Client: How does a small helical binder grip a site where nonpolar side chains lie among charges, hydroxyls and backbone groups that water can already satisfy? My target is a bacterial cupin type-2 domain-containing protein.

Target sequence: MSNQRIFDMELVKVESLEKAVKTPFYQTDSTGGSVWVIKPGQTLPKHYHHNSDDIWVILQGTGVFYPTPDTEVPFTKGQVIVSKKGECHGAKNTGTEDIVFVSIVAPVPSDYDPVTTN

Starting 80-residue minibinder: MKLKKLTKKEAKKFYEEMKEKAKKDPIYYEVDNLYELMKLLSDKPGNLLEMLEIEYNYFSKYSKGDFKKVIKKIIDKIKQ

Predicted structure:
């Protein structure tokens, strides 16, 4: 475990021209944190965590959040989105600037269950 | 001791090994994102190493066997 306690998201974050990317930056015995970058037009695929909550703190940008496989709700900078165990979550950048958010997963370790597309 | 860069050819080779070892593991969906990070951080071996050590610790808590051994191989290669 790193001794670092203070993280600057502008230094941690990594972006891709090809897809939404998450970069993990800490883990404790209880939680883990990553920063997501989603460039305009990119999608964070819909999925579930059955073992963990996933808390998003929106630092930058505007987009749509997928609370179910078939619905969307707009979100923007300054909001917090809570996805409890078993709840669908995903996002698409519908704006003109990068979406940047911190994801905190609790507890760790987690799991990944993709929403199957039809 | 200097950290070694991971070439894109090496990253691709490790990615293919990870996919094979994770094919029936519940964590296999994380493999694509890990590969993207390996490519994006190829010129920043210190940052790549920090991320890989976090991922190794995270996945080793619930993934058994060969997948975490591949991550360890990558870490060891960077630390050569």
């Amino acid at each position: 475990m790193s001794n670092q306690r203070i993280f600057d998201m502008e230094l941690v974050k990594v972006e891709s021209l090809e897809k939404a990317v998450k970069t993990p930056f800490y883990q404790t015995d209880s939680t883990g944190g990553s920063v997501w970058v989603i460039k305009p037009g990119q999608t964070l695929p819909k999925h579930y965590h059955h073992n963990s909550d996933d808390i998003w703190v929106i630092l930058q940008g505007t987009g749509v959040f997928y609370p179910t496989p078939d619905t969307e709700v707009p979100f923007t900078k300054g909001q917090v989105i809570v996805s409890k165990k078993g709840e669908c979550h995903g996002a698409k950048n519908t704006g003109t600037e990068d979406i940047v958010f911190v994801s905190i997963v609790a507890p760790v370790p987690s799991d990944y269950d993709p929403v199957t597309t039809n | 001791m200097k950290l070694k860069k991971l070439t894109k050819k090496e990253a691709k080779k490790f990615y293919e090994e990870m996919k094979e070892k994770a094919k029936k593991d519940p964590i296999y969906y994380e493999v694509d994102n890990l590969y993207e990070l390996m490519k994006l951080l190829s010129d920043k071996p210190g940052n790549l190493l920090e991320m890989l050590e976090i991922e190794y610790n995270y996945f080793s808590k619930y993934s058994k066997g060969d997948f975490k051994k591949v991550i360890k191989k990558i870490i060891d290669k960077i630390k050569q």

Consultant: It has to cover the nonpolar surface while replacing the hydrogen bonds it displaces. Nothing here is measured in a lab: the structures are predicted, and each effect is judged by how a model rates the interface. Binder helix 2 lies mainly along target V14 to T23, while helix 3 meets target P24 to Q27 and the loop around P109.

Client: What about E36D+L37V in helix 2? E36 hydrogen-bonds to target S16 and lies by K19 and the like-charged E18; L37 covers target V14, V21 and T23.

Consultant: The variant scores far below the start, with no reliable binding position. Both side chains shorten, so lost reach is plausible, but neither mutation is isolated.

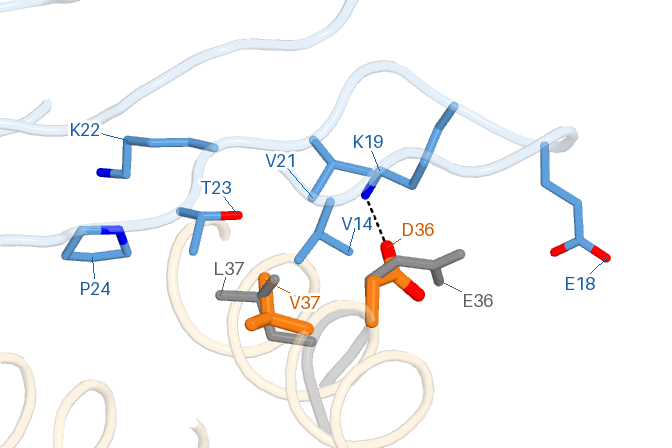
E36D+L37V near target V14, K19, V21 and T23, with old side chains gray, new ones orange and target residues blue. Dashes in these pictures mark polar contacts in a single prediction; the text counts only contacts that most of the models share.

Client: And E36I+L37N, replacing those same residues?

Consultant: It is a poorer predicted binder. I36 touches target K19 and V21 but cannot hydrogen-bond to S16. N37 bonds to target T23 and the K22 backbone. Binder Y29 and N33 gain contacts, while E55 leaves target P24. The new bonds may not repay what is lost.

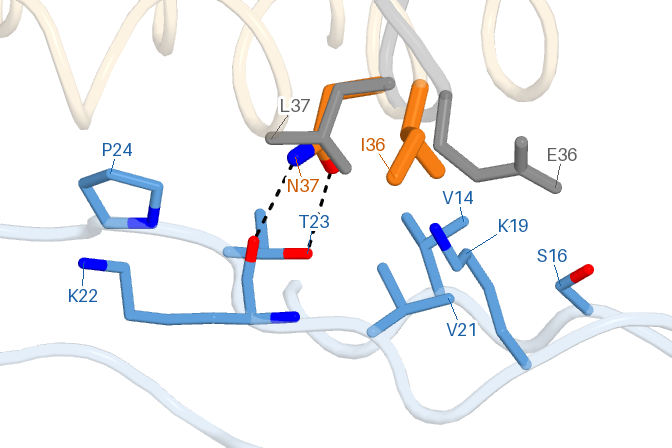
E36I+L37N beside target S16, K19, V21, K22 and T23.

Client: Y29R+L40I? In helix 2, Y29 rests on target Y112, and L40 on target V14, S16 and V21.

Consultant: The calculation strongly disfavors it and cannot place the binder with confidence. Losing an aromatic contact could matter, as could putting a beta-branched residue in the helix.

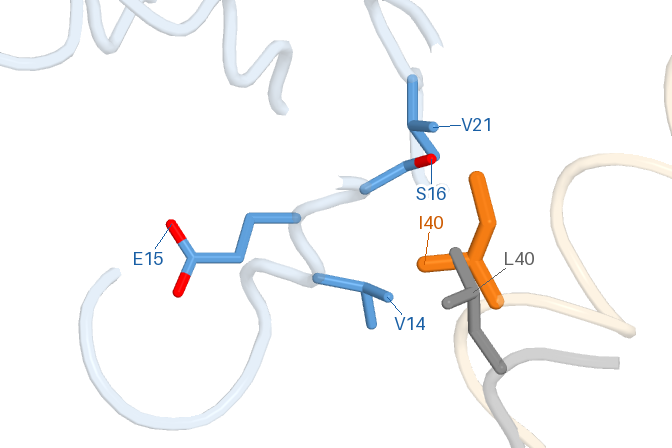
L40I overlaid on the earlier pose, near target V14, S16 and V21.

Client: L37N+L40G+Y62L? Both leucines touch target V14 and V21, and Y62, in helix 3, touches target P109.

Consultant: This scores above the start and becomes the working design. N37 again bonds to target T23 and the K22 backbone, G40 only grazes target V14, and L62 keeps the P109 contact. Binder E36 gains target V21, N47 bonds to the target L11 backbone, and E50 reaches target M1. Removing bulk may let the helices settle differently. Since N37 also appears in a poorer variant, its bonds alone do not explain the gain.

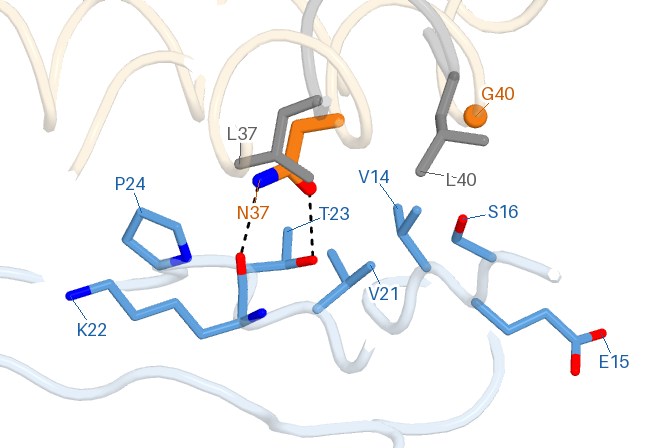
L37N+L40G facing target V14, V21, K22 and T23.

Client: From there, E53G+I54A+E55S in helix 3? E53 skims target M1, I54 spans target P24 through Q27, and E55 touches target P24.

Consultant: It is predicted to be strongly deleterious, and no dependable complex emerges. Alanine probably leaves I54's patch uncovered, while glycine may loosen the helix.

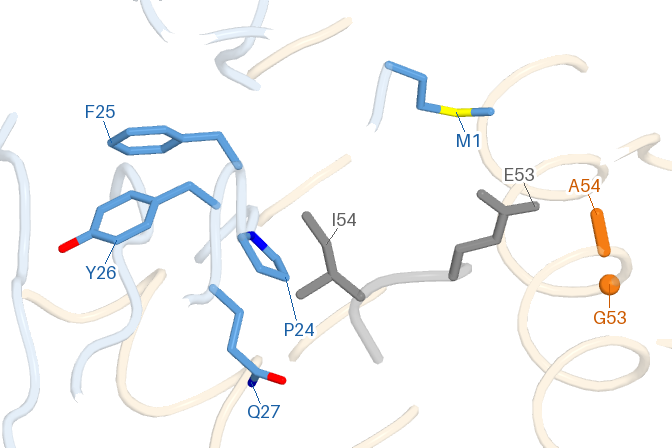
E53G+I54A overlaid on the earlier pose, near target M1 and P24 through Q27.

Client: E30K+D32A in helix 2? E30 forms a salt bridge with target K22, and D32 brushes target K19.

Consultant: It scores far below the working design, with its placement uncertain. Removing two acids near lysines and adding a positive charge likely turns attraction into repulsion.

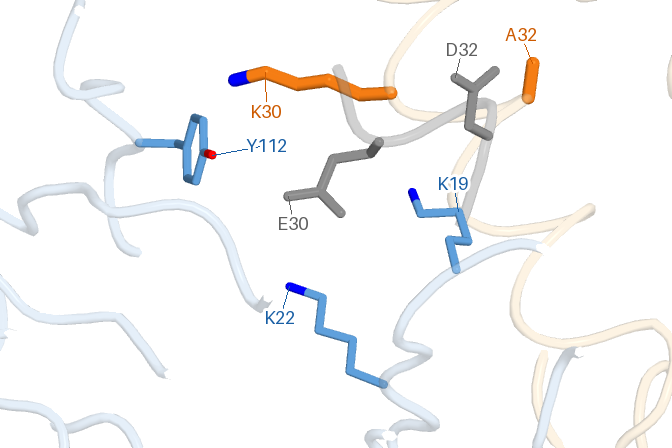
E30K+D32A overlaid on the earlier pose, near target K19, K22 and Y112.

Client: E50N+Y58N in helix 3? E50 touches target M1; Y58 lies against target Q27, V108 and P109 and bonds to the S110 backbone.

Consultant: This is a better predicted binder, so both mutations join the working design. N50 hydrogen-bonds to the target F25 backbone, while N58 bonds to target Q27 and still touches P109. Short, neutral amides seem to suit this strand's polar groups, though the credit cannot be divided.

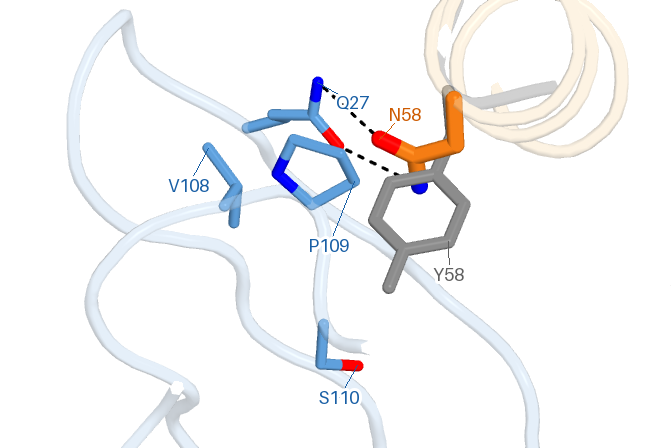
Y58N beside target Q27, V108, P109 and S110.

Client: Y29Q+N50W+E55I? Those residues meet target Y112, the F25 backbone and P24, respectively.

Consultant: The combination is heavily disfavored, leaving no trustworthy contacts to read. Tryptophan may be too large for asparagine's place, and glutamine cannot reproduce a ring's packing.

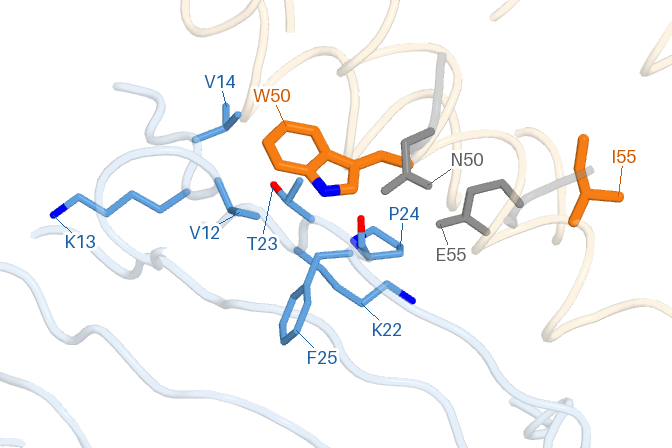
N50W+E55I overlaid on the earlier pose, near target V12, P24 and F25.

Client: N33W+N47I+N58S? N33 in helix 2 bonds to the target K22 backbone, N47 in helix 3 to the target L11 backbone, and N58 to target Q27.

Consultant: This is a much poorer predicted binder, without a settled position. Replacing these amides probably strips away hydrogen bonds that align both helices.

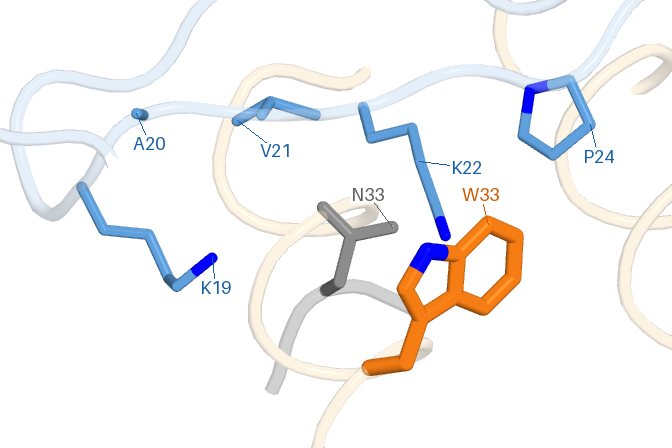
N33W overlaid on the earlier pose, near target K19, V21 and K22.

Client: E30L+N58D+K61H? E30 pairs with target K22, N58 bonds to target Q27, and K61 in helix 3 leans on target P109.

Consultant: The predicted effect is strongly deleterious, and the docking is unreliable. Leucine cannot keep the salt bridge, and aspartate may bring an unwelcome charge near target D29.

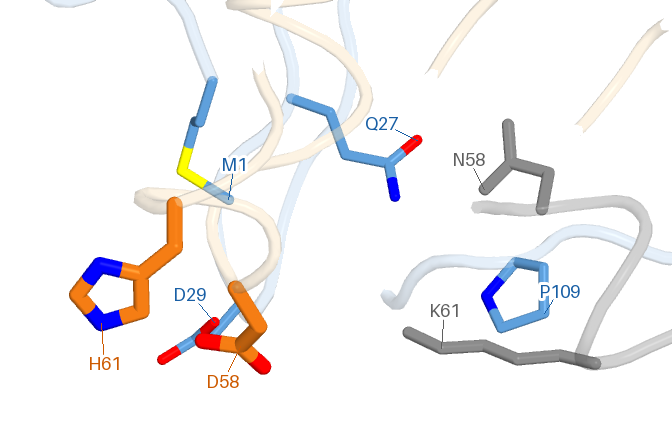
N58D+K61H overlaid on the earlier pose, near target Q27, D29 and P109.

Client: E36F+N47E+M51V? E36 bonds to target S16, N47 to the target L11 backbone, and M51 in helix 3 touches target P24.

Consultant: It scores far below the working design and finds no convincing fit. Lost hydrogen bonds are a likely cause: phenylalanine has no polar tip, and charged glutamate cannot donate to a backbone carbonyl. Valine also has less reach than methionine.

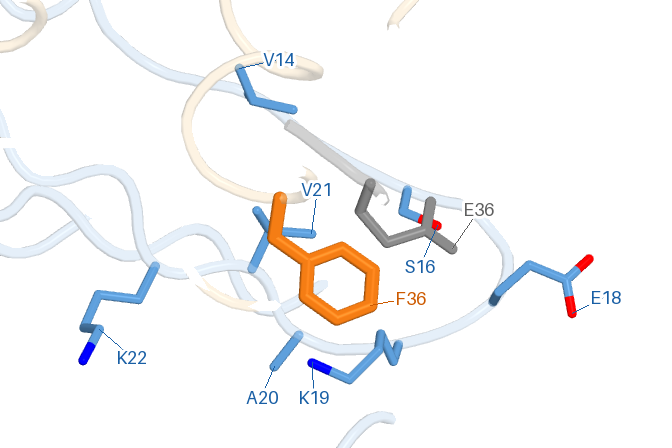
E36F overlaid on the earlier pose, near target S16, K19 and V21.

Client: Y29I+E36I? Y29 touches target Y112, while E36 contacts target S16, K19 and V21.

Consultant: The calculation strongly disfavors this pair. The binder shifts, neither isoleucine holds a steady contact, and binder E30, D32 and E55 lose target K22, K19 and P24, respectively. One or both original residues may help set the orientation.

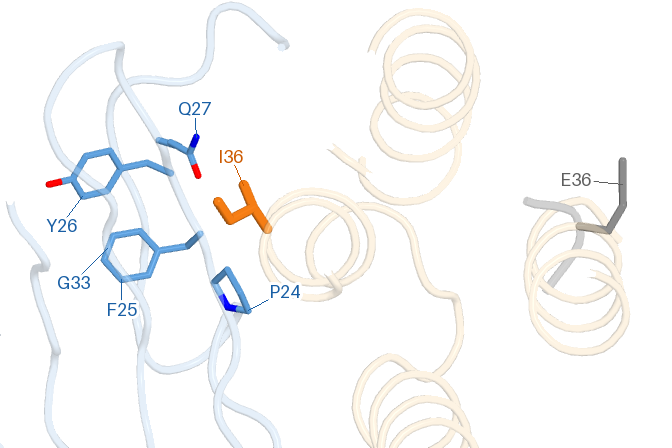
E36I with the old binder overlaid on the new pose, near target P24 through Q27.

Client: What if it is E36I+L41R? Alongside E36's bond to target S16, this changes helix 2's L41, which sits on target V14.

Consultant: That is a far poorer predicted binder. I36 touches target K19 and V21 without the S16 bond, and R41 only skims target V12, V14 and T23. Binder K44 and N47 lose their bonds to the target L11 backbone, and D32 leaves target K19. Arginine probably suits the valines poorly, though I36 may share the blame.

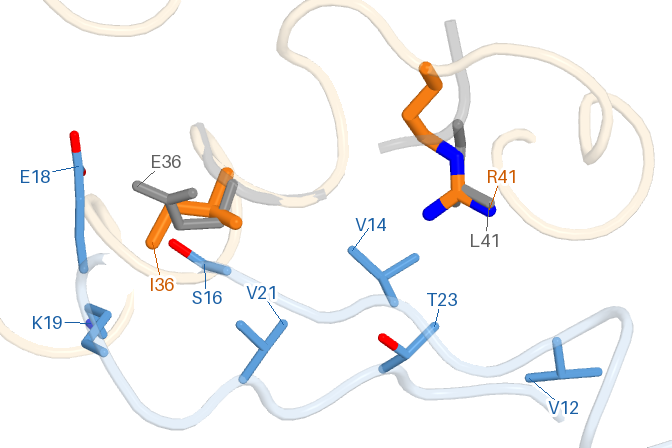
E36I+L41R near target V12, V14, S16, K19 and V21.

Client: K4R+I78V? K4 is in a loop and I78 in helix 4, neither in steady contact with the target.

Consultant: It is predicted to be neutral and is not carried forward. The new residues make no lasting contact either, as expected of conservative changes away from the interface.

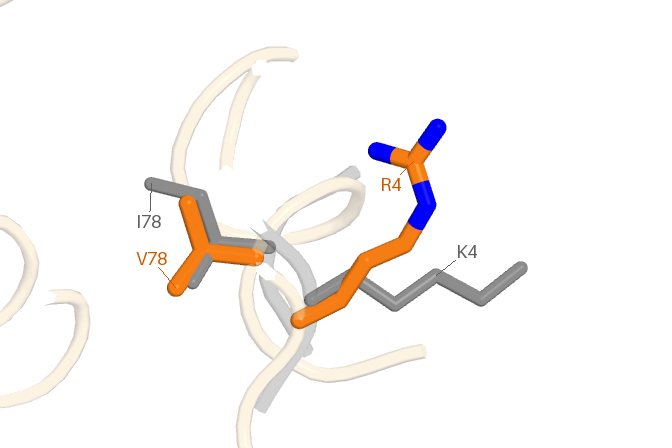
K4R+I78V, with no target residue close enough to draw.

Client: Y29P+I54V? Y29 meets target Y112, and I54 covers target P24 through Q27.

Consultant: It scores below the working design. P29 has no stable contact, and V54 keeps only target P24 and Y26. Binder M51 loses target P24, and N58 loses target P109. Thinner packing is a likely cause, and proline may also disturb helix 2.

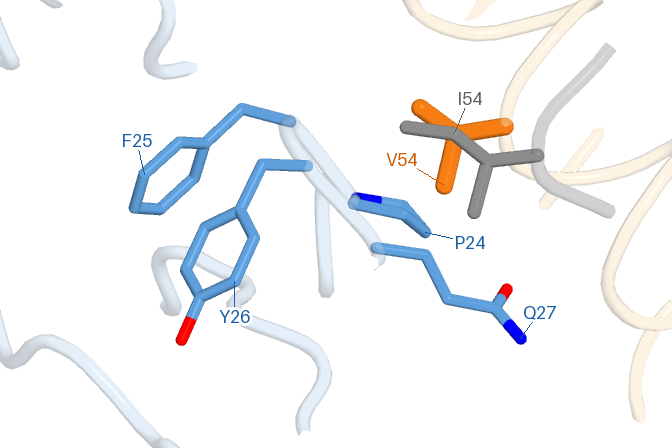
I54V against target P24, F25, Y26 and Q27.

Client: Y29K+L62Y? That changes the contacts with target Y112 and P109, restoring the original tyrosine at binder position 62.

Consultant: It is predicted to be highly deleterious, with no credible arrangement. Lysine may replace the ring poorly, or Y62 may no longer suit the altered interface.

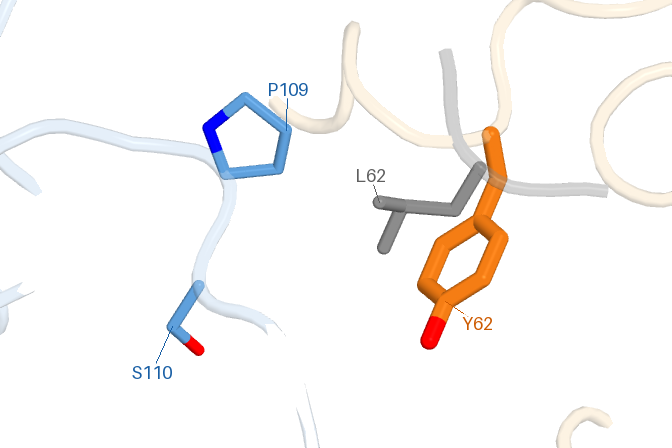
L62Y overlaid on the earlier pose, near target P109 and S110.

Client: Y29R+E36D+N37H? Y29 touches target Y112, E36 bonds to target S16, and N37 to target T23 and the K22 backbone.

Consultant: This scores far below the working design, and its position is unresolved. Aspartate may fall short, histidine may misfit asparagine's bonding geometry, and the tyrosine ring is gone.

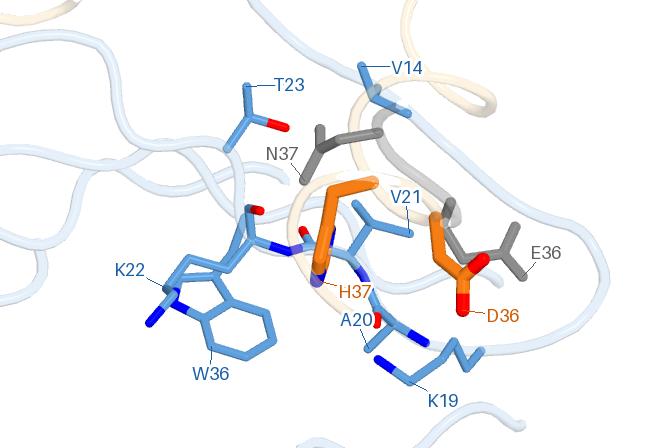
E36D+N37H overlaid on the earlier pose, near target K19, V21, K22 and T23.

Client: Which design is best overall?

Consultant: The one carrying L37N+L40G+E50N+Y58N+Y62L. It is a far better predicted binder than the start, with a confidently modelled interface.

Final sequence: MKLKKLTKKEAKKFYEEMKEKAKKDPIYYEVDNLYENMKGLSDKPGNLLNMLEIEYNNFSKLSKGDFKKVIKKIIDKIKQ

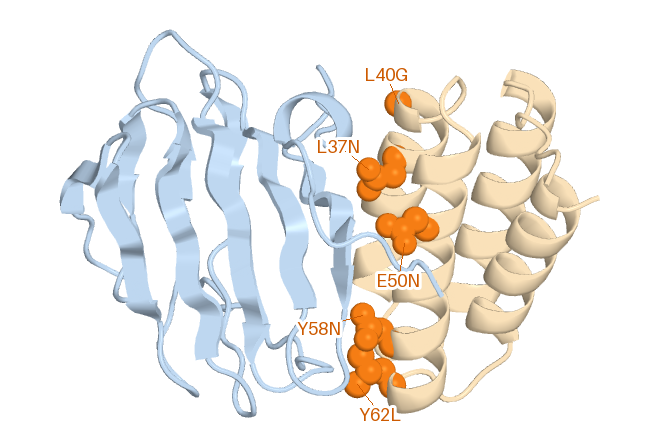
The whole final complex, with the target pale blue, the binder pale orange and side chains that differ from the start as orange spheres.

Client: So what does this target want from a binder?

Consultant: The predictions favor small amides that meet its backbone and polar side chains: binder N33 and N37 at the target K22 backbone, with N37 also at T23, N47 at the L11 backbone, N50 at the F25 backbone, and N58 at Q27. They favor keeping glutamate at binder positions 30 and 36, for target K22 and S16. Nonpolar packing surrounds those bonds: binder Y29 on target Y112, L41 on V14, M51 on P24, I54 across P24 through Q27, and L62 on P109. Binder position 40 can be as small as glycine in this setting.

The calculation disfavors variants that remove the acids facing the target's lysines, shrink I54, replace Y29, put a charge at position 41, or swap hydrogen-bonding residues for bulky nonpolar ones. Because the mutations all come in combinations, each single-position preference remains an inference.